# Tuning an antibody Fv against a bacterial RidA family protein

The Fv covers a patch of the target made mostly of loops: an acidic, proline-rich stretch near the N-terminus, a longer loop mixing charged and hydrophobic residues, and a short turn near the C-terminus. A helix contributes a lysine at the edge.

Target: MANHDIDFLPDPDPESISSDVAGFGGLLVSTQIPTRADGSLELGDIVEQSECTLQALKTALEKAGSGMDRVLHLTIYLTDMADRAAFNEVYQRFFSKPWPVRAAVGVAALAVPGMRVEVTAMAARV

Starting Fv: VH: EVQLVQSGPELKKPGASVKVSCKASGYTIDKIAINWVRQAPGQGLEWMGWIIGDDDETTYADDFKGRFVFSLDTSVSTAYLQISSLKAEDTAVYYCERYYRKSNWGQGTLVTVSS VL: DIQVTQSPSSLSASVGDRVTITCITSTDVKKSLNWYQQKPGKVPKLLISGASNLQPGVPSRFSGSGSGTDFTLTISSLQPEDVATYYCLQYRNNLRTFGQGTKVEIK

Predicted complex (target, then binder):
Amino acid sequence: MANHDIDFLPDPDPESISSDVAGFGGLLVSTQIPTRADGSLELGDIVEQSECTLQALKTALEKAGSGMDRVLHLTIYLTDMADRAAFNEVYQRFFSKPWPVRAAVGVAALAVPGMRVEVTAMAARV
Amino acid sequence: EVQLVQSGPELKKPGASVKVSCKASGYTIDKIAINWVRQAPGQGLEWMGWIIGDDDETTYADDFKGRFVFSLDTSVSTAYLQISSLKAEDTAVYYCERYYRKSNWGQGTLVTVSS
Amino acid sequence: DIQVTQSPSSLSASVGDRVTITCITSTDVKKSLNWYQQKPGKVPKLLISGASNLQPGVPSRFSGSGSGTDFTLTISSLQPEDVATYYCLQYRNNLRTFGQGTKVEIK
């Protein structure tokens, strides 16, 4: 039964109540926020936060045996929809054709004050 | 659950070296940066720098470039601070700190440099 | 290099007083500023991250505000257990800078 093929890449923080990546068969799911390599949050402008968040996604997917070129769907949460154009410019540095399916959604707040972007991706396992 | 346990106090003479250890439990040390912070007696906190990962990526504050060396031994989940050519002004408590959205501190290691 | 200046360097207040500590940075750090508490003889403890995000277990009388270059830590009603030195820390880039600290005492 394929439904027993669930696996997880744990969050680097062992006290976290979420995983870095979850997998089911050939499908991977990951949610990323603008976490720098040193563990601090990038609370700069939307360009800095977008780059940090998409780099964190790239790193997480690569550790899980996938990559940005295998992303099927990207959900983009923004606290200010005026930021979407700037996010899209950064996004085009991490993705190329064929493009993933996308949803960009404005939200009232994200979990940490000052955070402007969060992304959730569905990706194909290699 | 995350705990950082540092080595005990050190008494050294000027010109000697010291190696302070910071043993981590409850997380994977190679994925989260370890910061080093100095506090001289009666003084404030001073950020020295950090080290991250198996590749030993380091950043040092300007005042700590040279005699201060950070290292990691992931096989024993331990970060190290080595100070060479000790001077009297190196007398301080040295803290390790893990920061990944949250902050956890070691108990501090007093290094005393005296003739 | 981003410089961080705290004021005052020390203060004395009565139990129940509102206490305000200011941290000013030399350049715009957005919201990348933390507040730490260090009680006498103890290790530092993170109180507030990202200018205003109160850490779990920290009493609600503590609050942080500000963005850019001007930041404030407020204790709405000072308690005896709040005797400590308070530090801000900027982390705009890969480097970090502590403020000089503010020693808070009870009259």

Numbering runs sequentially along each chain. Fv residues are labelled heavy or light, and unlabelled residues in contacts belong to the target. Every structure and binding outcome here is a computed prediction, with nothing measured. Each step mutates the template, meaning the best design so far.

## CDR-H3 and the surrounding loops

Step 1. The heavy Y27S/R101E plus light R96Q variant should bind far less tightly than the template. In the template, heavy Y27 rests on P14 and light R96 pairs with D38. Heavy R101, in CDR-H3, pairs with D11, lies against I33 and hydrogen-bonds to T35 and the G39 backbone. The variant has no reliable pose, but stripping positive charge from beside these aspartates is a plausible cause.

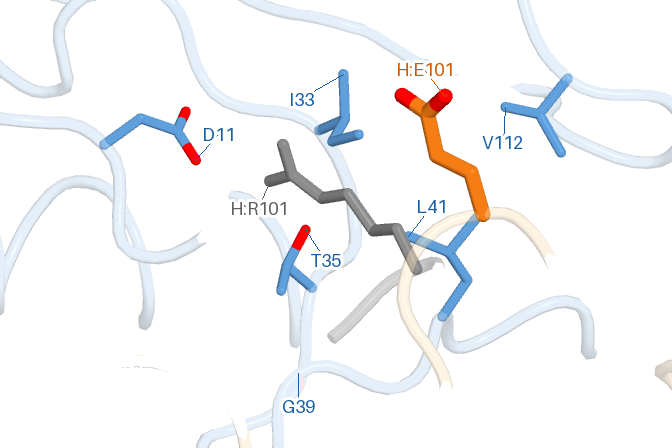
Heavy R101E near D11, I33, T35 and G39, with the old side chain gray, the new one orange and target residues blue. In every panel, a dashed line is a polar contact in that particular model; only those that persist from model to model count as bonds in the text.

Step 2. Following heavy Y100D plus light S32P, predicted binding is far worse, and the complex cannot be modelled confidently. The heavy Y100 ring spans P12, D13, T35 and G39, whereas light S32 only grazes R36 and L43. Aspartate would trade that broad packing for a negative charge near D13, and proline may distort CDR-L1.

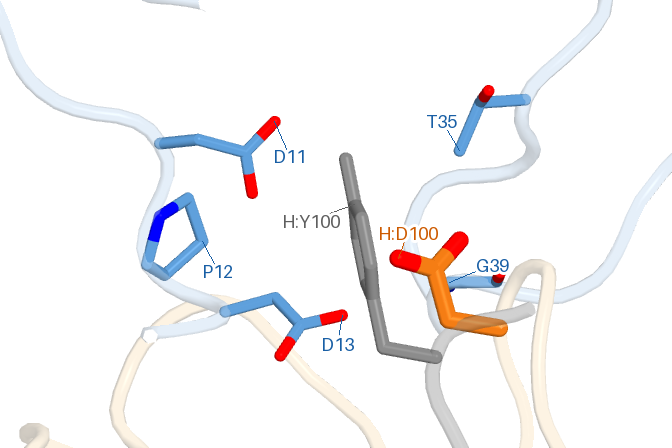
Heavy Y100D with P12, D13, T35 and G39.

Step 3. If heavy R101I plus light N53I is tested, it should come out far behind the template. Isoleucine can supply neither heavy R101's salt bridge nor a side-chain hydrogen bond. Light N53, in CDR-L2, sits against P113, but with the new pose uncertain, its replacement is hard to judge.

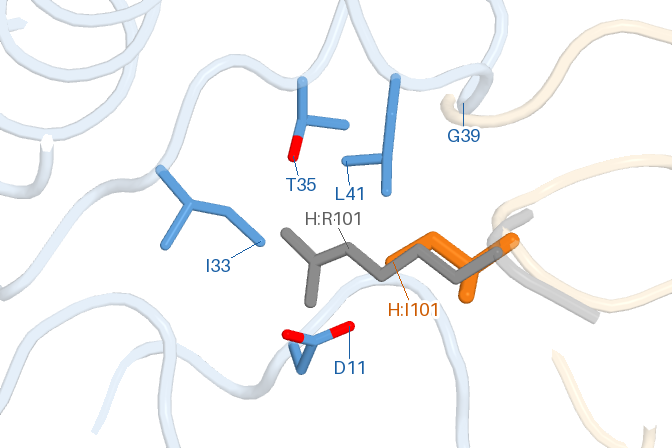
Heavy R101I with D11, I33, T35 and G39.

Step 4. The heavy A33R/Y99W plus light S32E variant should bind much more weakly, and no dependable pose emerges. Heavy A33 lies against D38 and heavy Y99 against S40, so larger side chains may crowd this loop. The light-chain glutamate also adds charge opposite an acidic region.

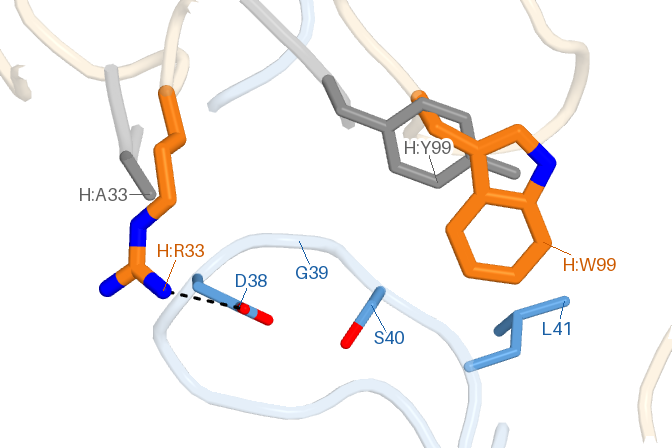
Heavy Y99W and A33R with D38, G39 and S40.

## The charged edges and the central loop

Step 5. Following heavy K31D/K102R, the target is predicted to be bound better. Heavy K31, in CDR-H1, faces the like charge of K63, and aspartate turns that repulsion into a salt bridge. Heavy R102 keeps the lysine's salt bridges to D13 and E15 and adds packing on E15. Either could contribute, and both enter the template.

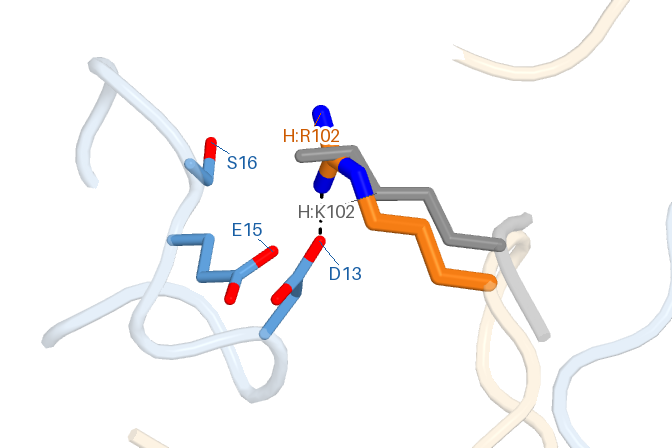
Heavy K102R with D13, E15 and S16.

Step 6. If light K30R/G50A/R96Q is tested, it should fall behind the template. Light R30 keeps the G44 contact and reaches E48, while light A50 merely brushes L43, V112 and P113. Light Q96 gives up the D38 salt bridge and an S40 hydrogen bond, and light K31 slips off L43. These losses apparently outweigh the new charge pair.

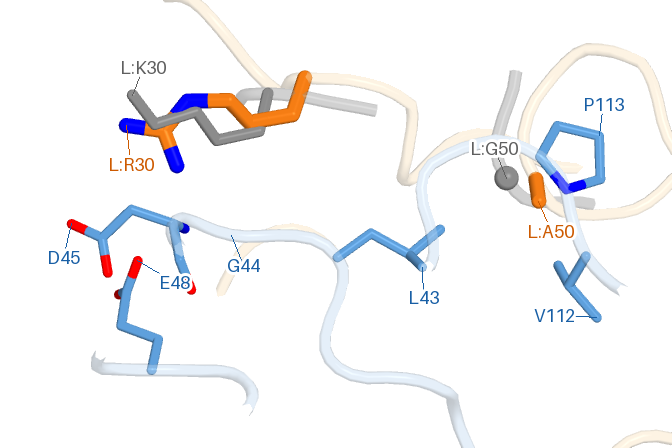
Light K30R and G50A with L43, G44, E48, V112 and P113.

Step 7. The heavy Y27L/R101S variant should bind far less tightly, and its placement is unresolved. Leucine removes the ring resting on P14, and serine is probably too short to replace arginine's reach across I33, T35 and D11.

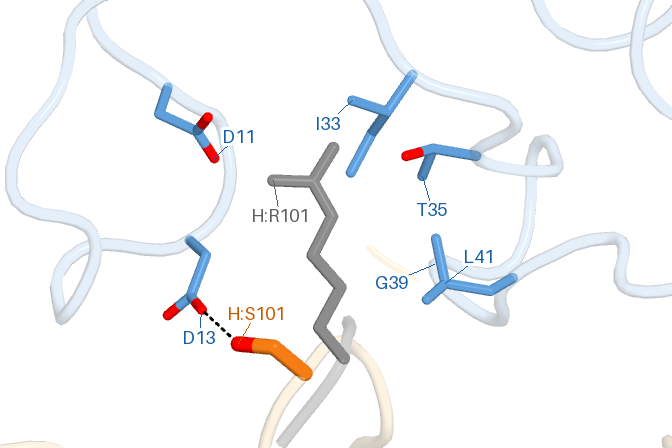
Heavy R101S with D11, I33, T35 and G39.

Step 8. Following heavy I52L/Y99L plus light K31G, binding is expected to be far worse. The original side chains cover A37, G39/S40 and L43/G114, respectively. There is no trustworthy new pose, though losing the tyrosine ring and the whole lysine side chain could loosen both chains' hold.

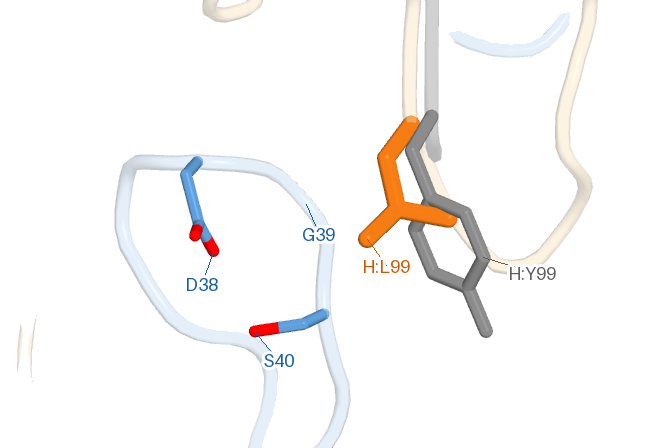
Heavy Y99L with D38, G39 and S40.

Step 9. If light K31Y/R96K is tested, it should trail the template. Light Y31 covers L43 and G114 just as lysine does. Light K96, in CDR-L3, keeps the D38 salt bridge and escapes repulsion from R36, but loses the S40 hydrogen bond. The contacts do not clearly explain the decline.

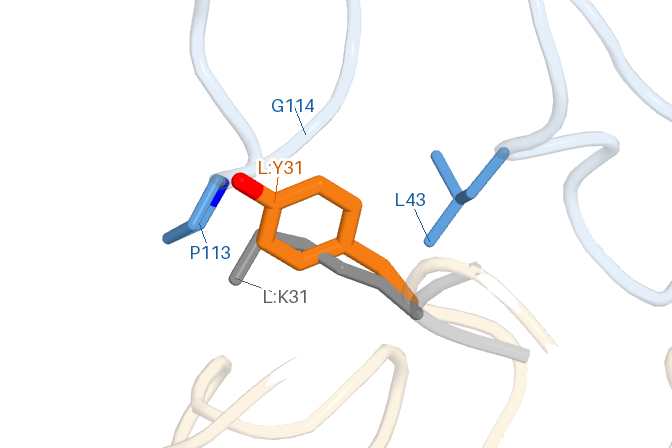
Light K31Y with L43, P113 and G114.

Step 10. The heavy A33G/Y99L plus light Y91W variant should bind much less tightly. Light W91 keeps the R36 and S40 contacts and extends to L41 and L43. However, heavy G33 lets go of D38, heavy L99 leaves G39 and S40, and heavy R101 loses I33 and its backbone bond to G39. New heavy-chain contacts at D13 and E15 seem unable to offset this loosened center.

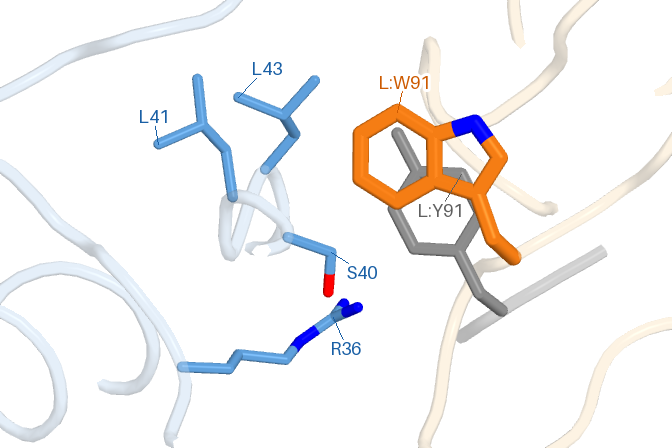
Light Y91W with R36, S40, L41 and L43.

Step 11. Following heavy Y99W/R102K, modelled binding is far worse. Heavy W99 still covers G39 and S40 and even adds a hydrogen bond to the G39 backbone. Heavy K102 retains its salt bridges but loses packing on E15. That is little visible change for so large a drop, so the cause is unclear.

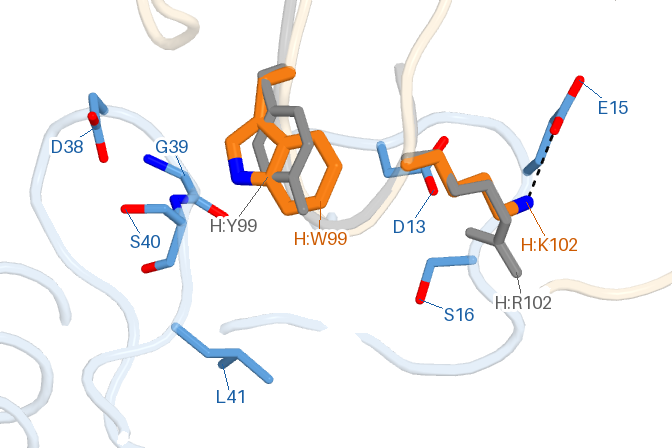
Heavy Y99W and R102K with D13, E15, G39 and S40.

## CDR-L3 and its neighbors

Step 12. If light S32M/R92K is tested, it should come out ahead of the template. Methionine packs on E42 and L43, where serine offered very little. Light K92 keeps the backbone hydrogen bond to R36 and sheds the repulsion from it, at the cost of salt bridges to E42 and E48. Light Y91 gains a hydrogen bond to the L41 backbone, while heavy W50 leaves D38 and light R96 loses its S40 bond. Better packing and less repulsion may account for the gain, and both mutations carry forward.

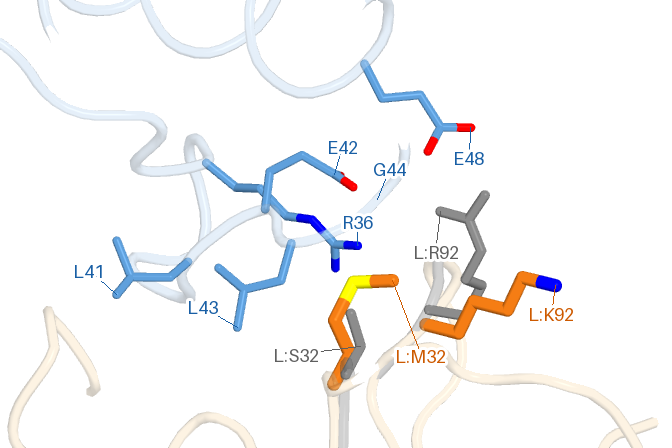
Light R92K and S32M with R36, E42, L43 and E48.

Step 13. The light S52N/Y91K variant should bind far more weakly than the template. Light N52 makes firmer contact with P113 and light K92 reaches E48, but light K31 loses G114. Light K91 keeps the R36 and S40 contacts without the bond to L41. A buried-looking aromatic position beside the positive R36 may simply suit lysine poorly.

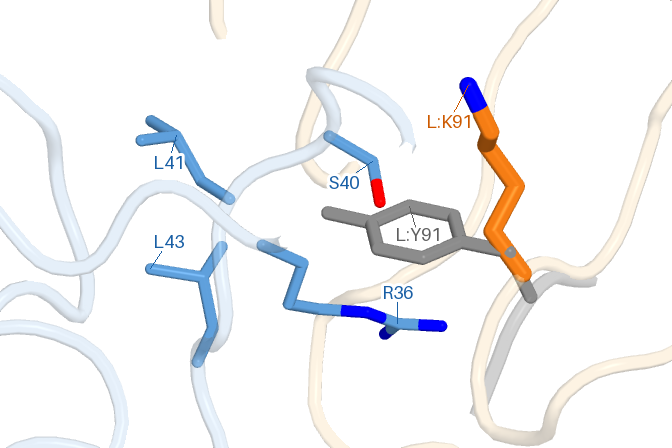
Light Y91K with R36, S40 and L41.

Step 14. Following heavy R102T plus light Y91W, the target should be bound far worse, with no convincing pose. Threonine cannot form heavy R102's salt bridges to D13 and E15, and tryptophan lacks tyrosine's hydroxyl, the likely partner of the L41 backbone.

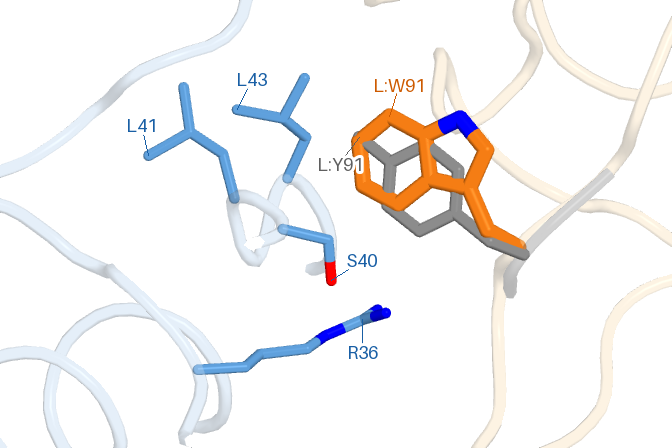
Light Y91W with R36, S40, L41 and L43.

Step 15. If heavy R101H plus light Y91V is tested, it should finish behind the template. Histidine loses the D11 salt bridge but keeps the T35 and G39 hydrogen bonds and packs on I33, T35 and L41. That may be why it fares less badly than the other replacements at this position. Light V91 retains only the backbone bond to R36, losing S40 and L41, and small gains elsewhere do not appear to compensate.

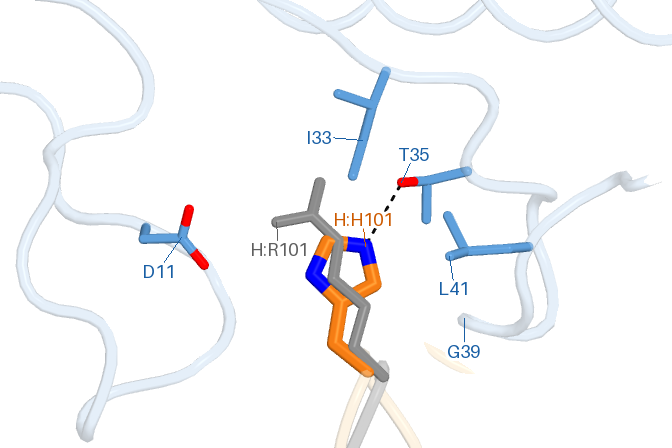
Heavy R101H with D11, I33, T35, G39 and L41.

## The rim of the interface

Step 16. The heavy I32A plus light N53L/R96K variant should bind more tightly than the template. Heavy A32 gives up P12, but heavy D31 takes over that contact, and heavy W50 and Y100 settle onto D38 and D13. Light L53 packs on the hydrophobic V112, which asparagine only skims. Light K96 holds D38 without the repulsion from R36. All three mutations are kept, though R96K also appears in the weaker step 9 variant and cannot be credited alone.

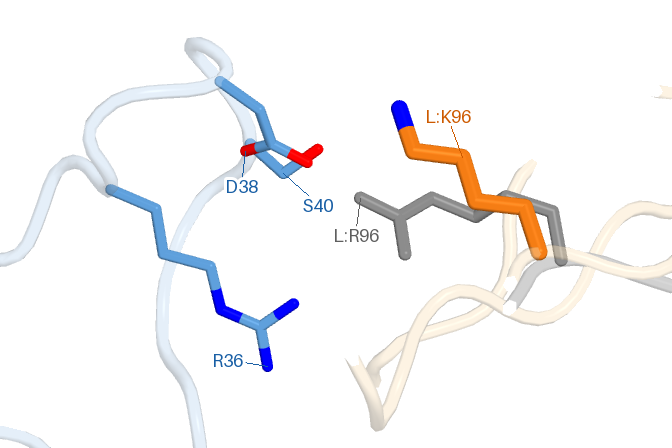
Light R96K with R36, D38 and S40.

Step 17. Following heavy I52L plus light K31M, predicted binding is about the same. Leucine covers A37 and D38 as isoleucine does. Methionine keeps P113 and trades G114 for L43, while heavy Y99 loses packing on S40 and light Y91 on R36. The changes seem to balance, and the template stays.

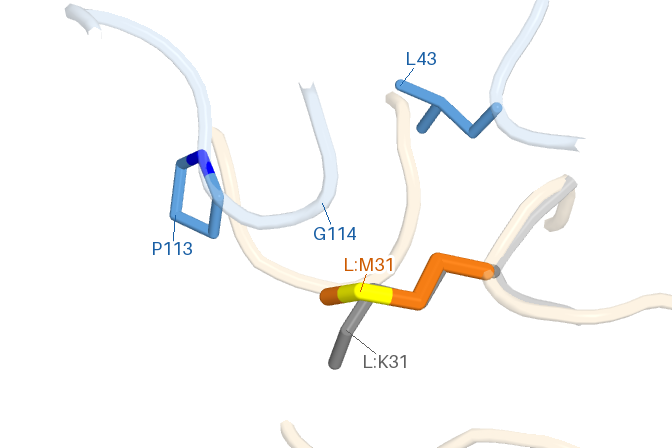
Light K31M with L43, P113 and G114.

## What this target wants from a binder

The best design is the step 16 template, carrying heavy K31D/I32A/K102R and light S32M/N53L/R92K/R96K. It has a confidently modelled interface and is predicted to bind far better than the starting Fv.

Final Fv: VH: EVQLVQSGPELKKPGASVKVSCKASGYTIDDAAINWVRQAPGQGLEWMGWIIGDDDETTYADDFKGRFVFSLDTSVSTAYLQISSLKAEDTAVYYCERYYRRSNWGQGTLVTVSS VL: DIQVTQSPSSLSASVGDRVTITCITSTDVKKMLNWYQQKPGKVPKLLISGASLLQPGVPSRFSGSGSGTDFTLTISSLQPEDVATYYCLQYKNNLKTFGQGTKVEIK

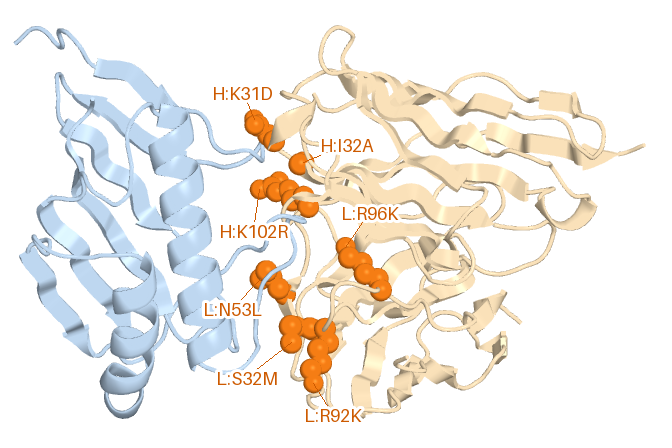
The final complex, with the target pale blue, the binder pale orange and side chains that differ from the start shown as orange spheres.

Mutations always came in groups, so preferences at single positions are inferences. The predictions favor an intact CDR-H3 core: tyrosines at heavy 99 and 100 against G39/S40 and P12/D13, and arginine at heavy 101 against I33, T35 and G39. In the final model heavy R101 no longer pairs with D11, so its packing and hydrogen bonds may matter more than its charge. Light Y91 anchors the other side, along R36, S40 and L41.

They also favor matched charges, with heavy R102 at D13/E15, heavy D31 at K63 and light K96 at D38. Near R36, lysines at light 92 and 96 avoid the repulsion seen with arginines. Hydrophobic side chains suit light 32 against L43 and light 53 against V112, while heavy 52 and light 31 tolerate some change.

What the predictions discourage is replacing the core residues, even with larger aromatics, or removing the positive charges facing D38 and D13/E15. Extra contacts at the rim do not make up for such changes in these variants.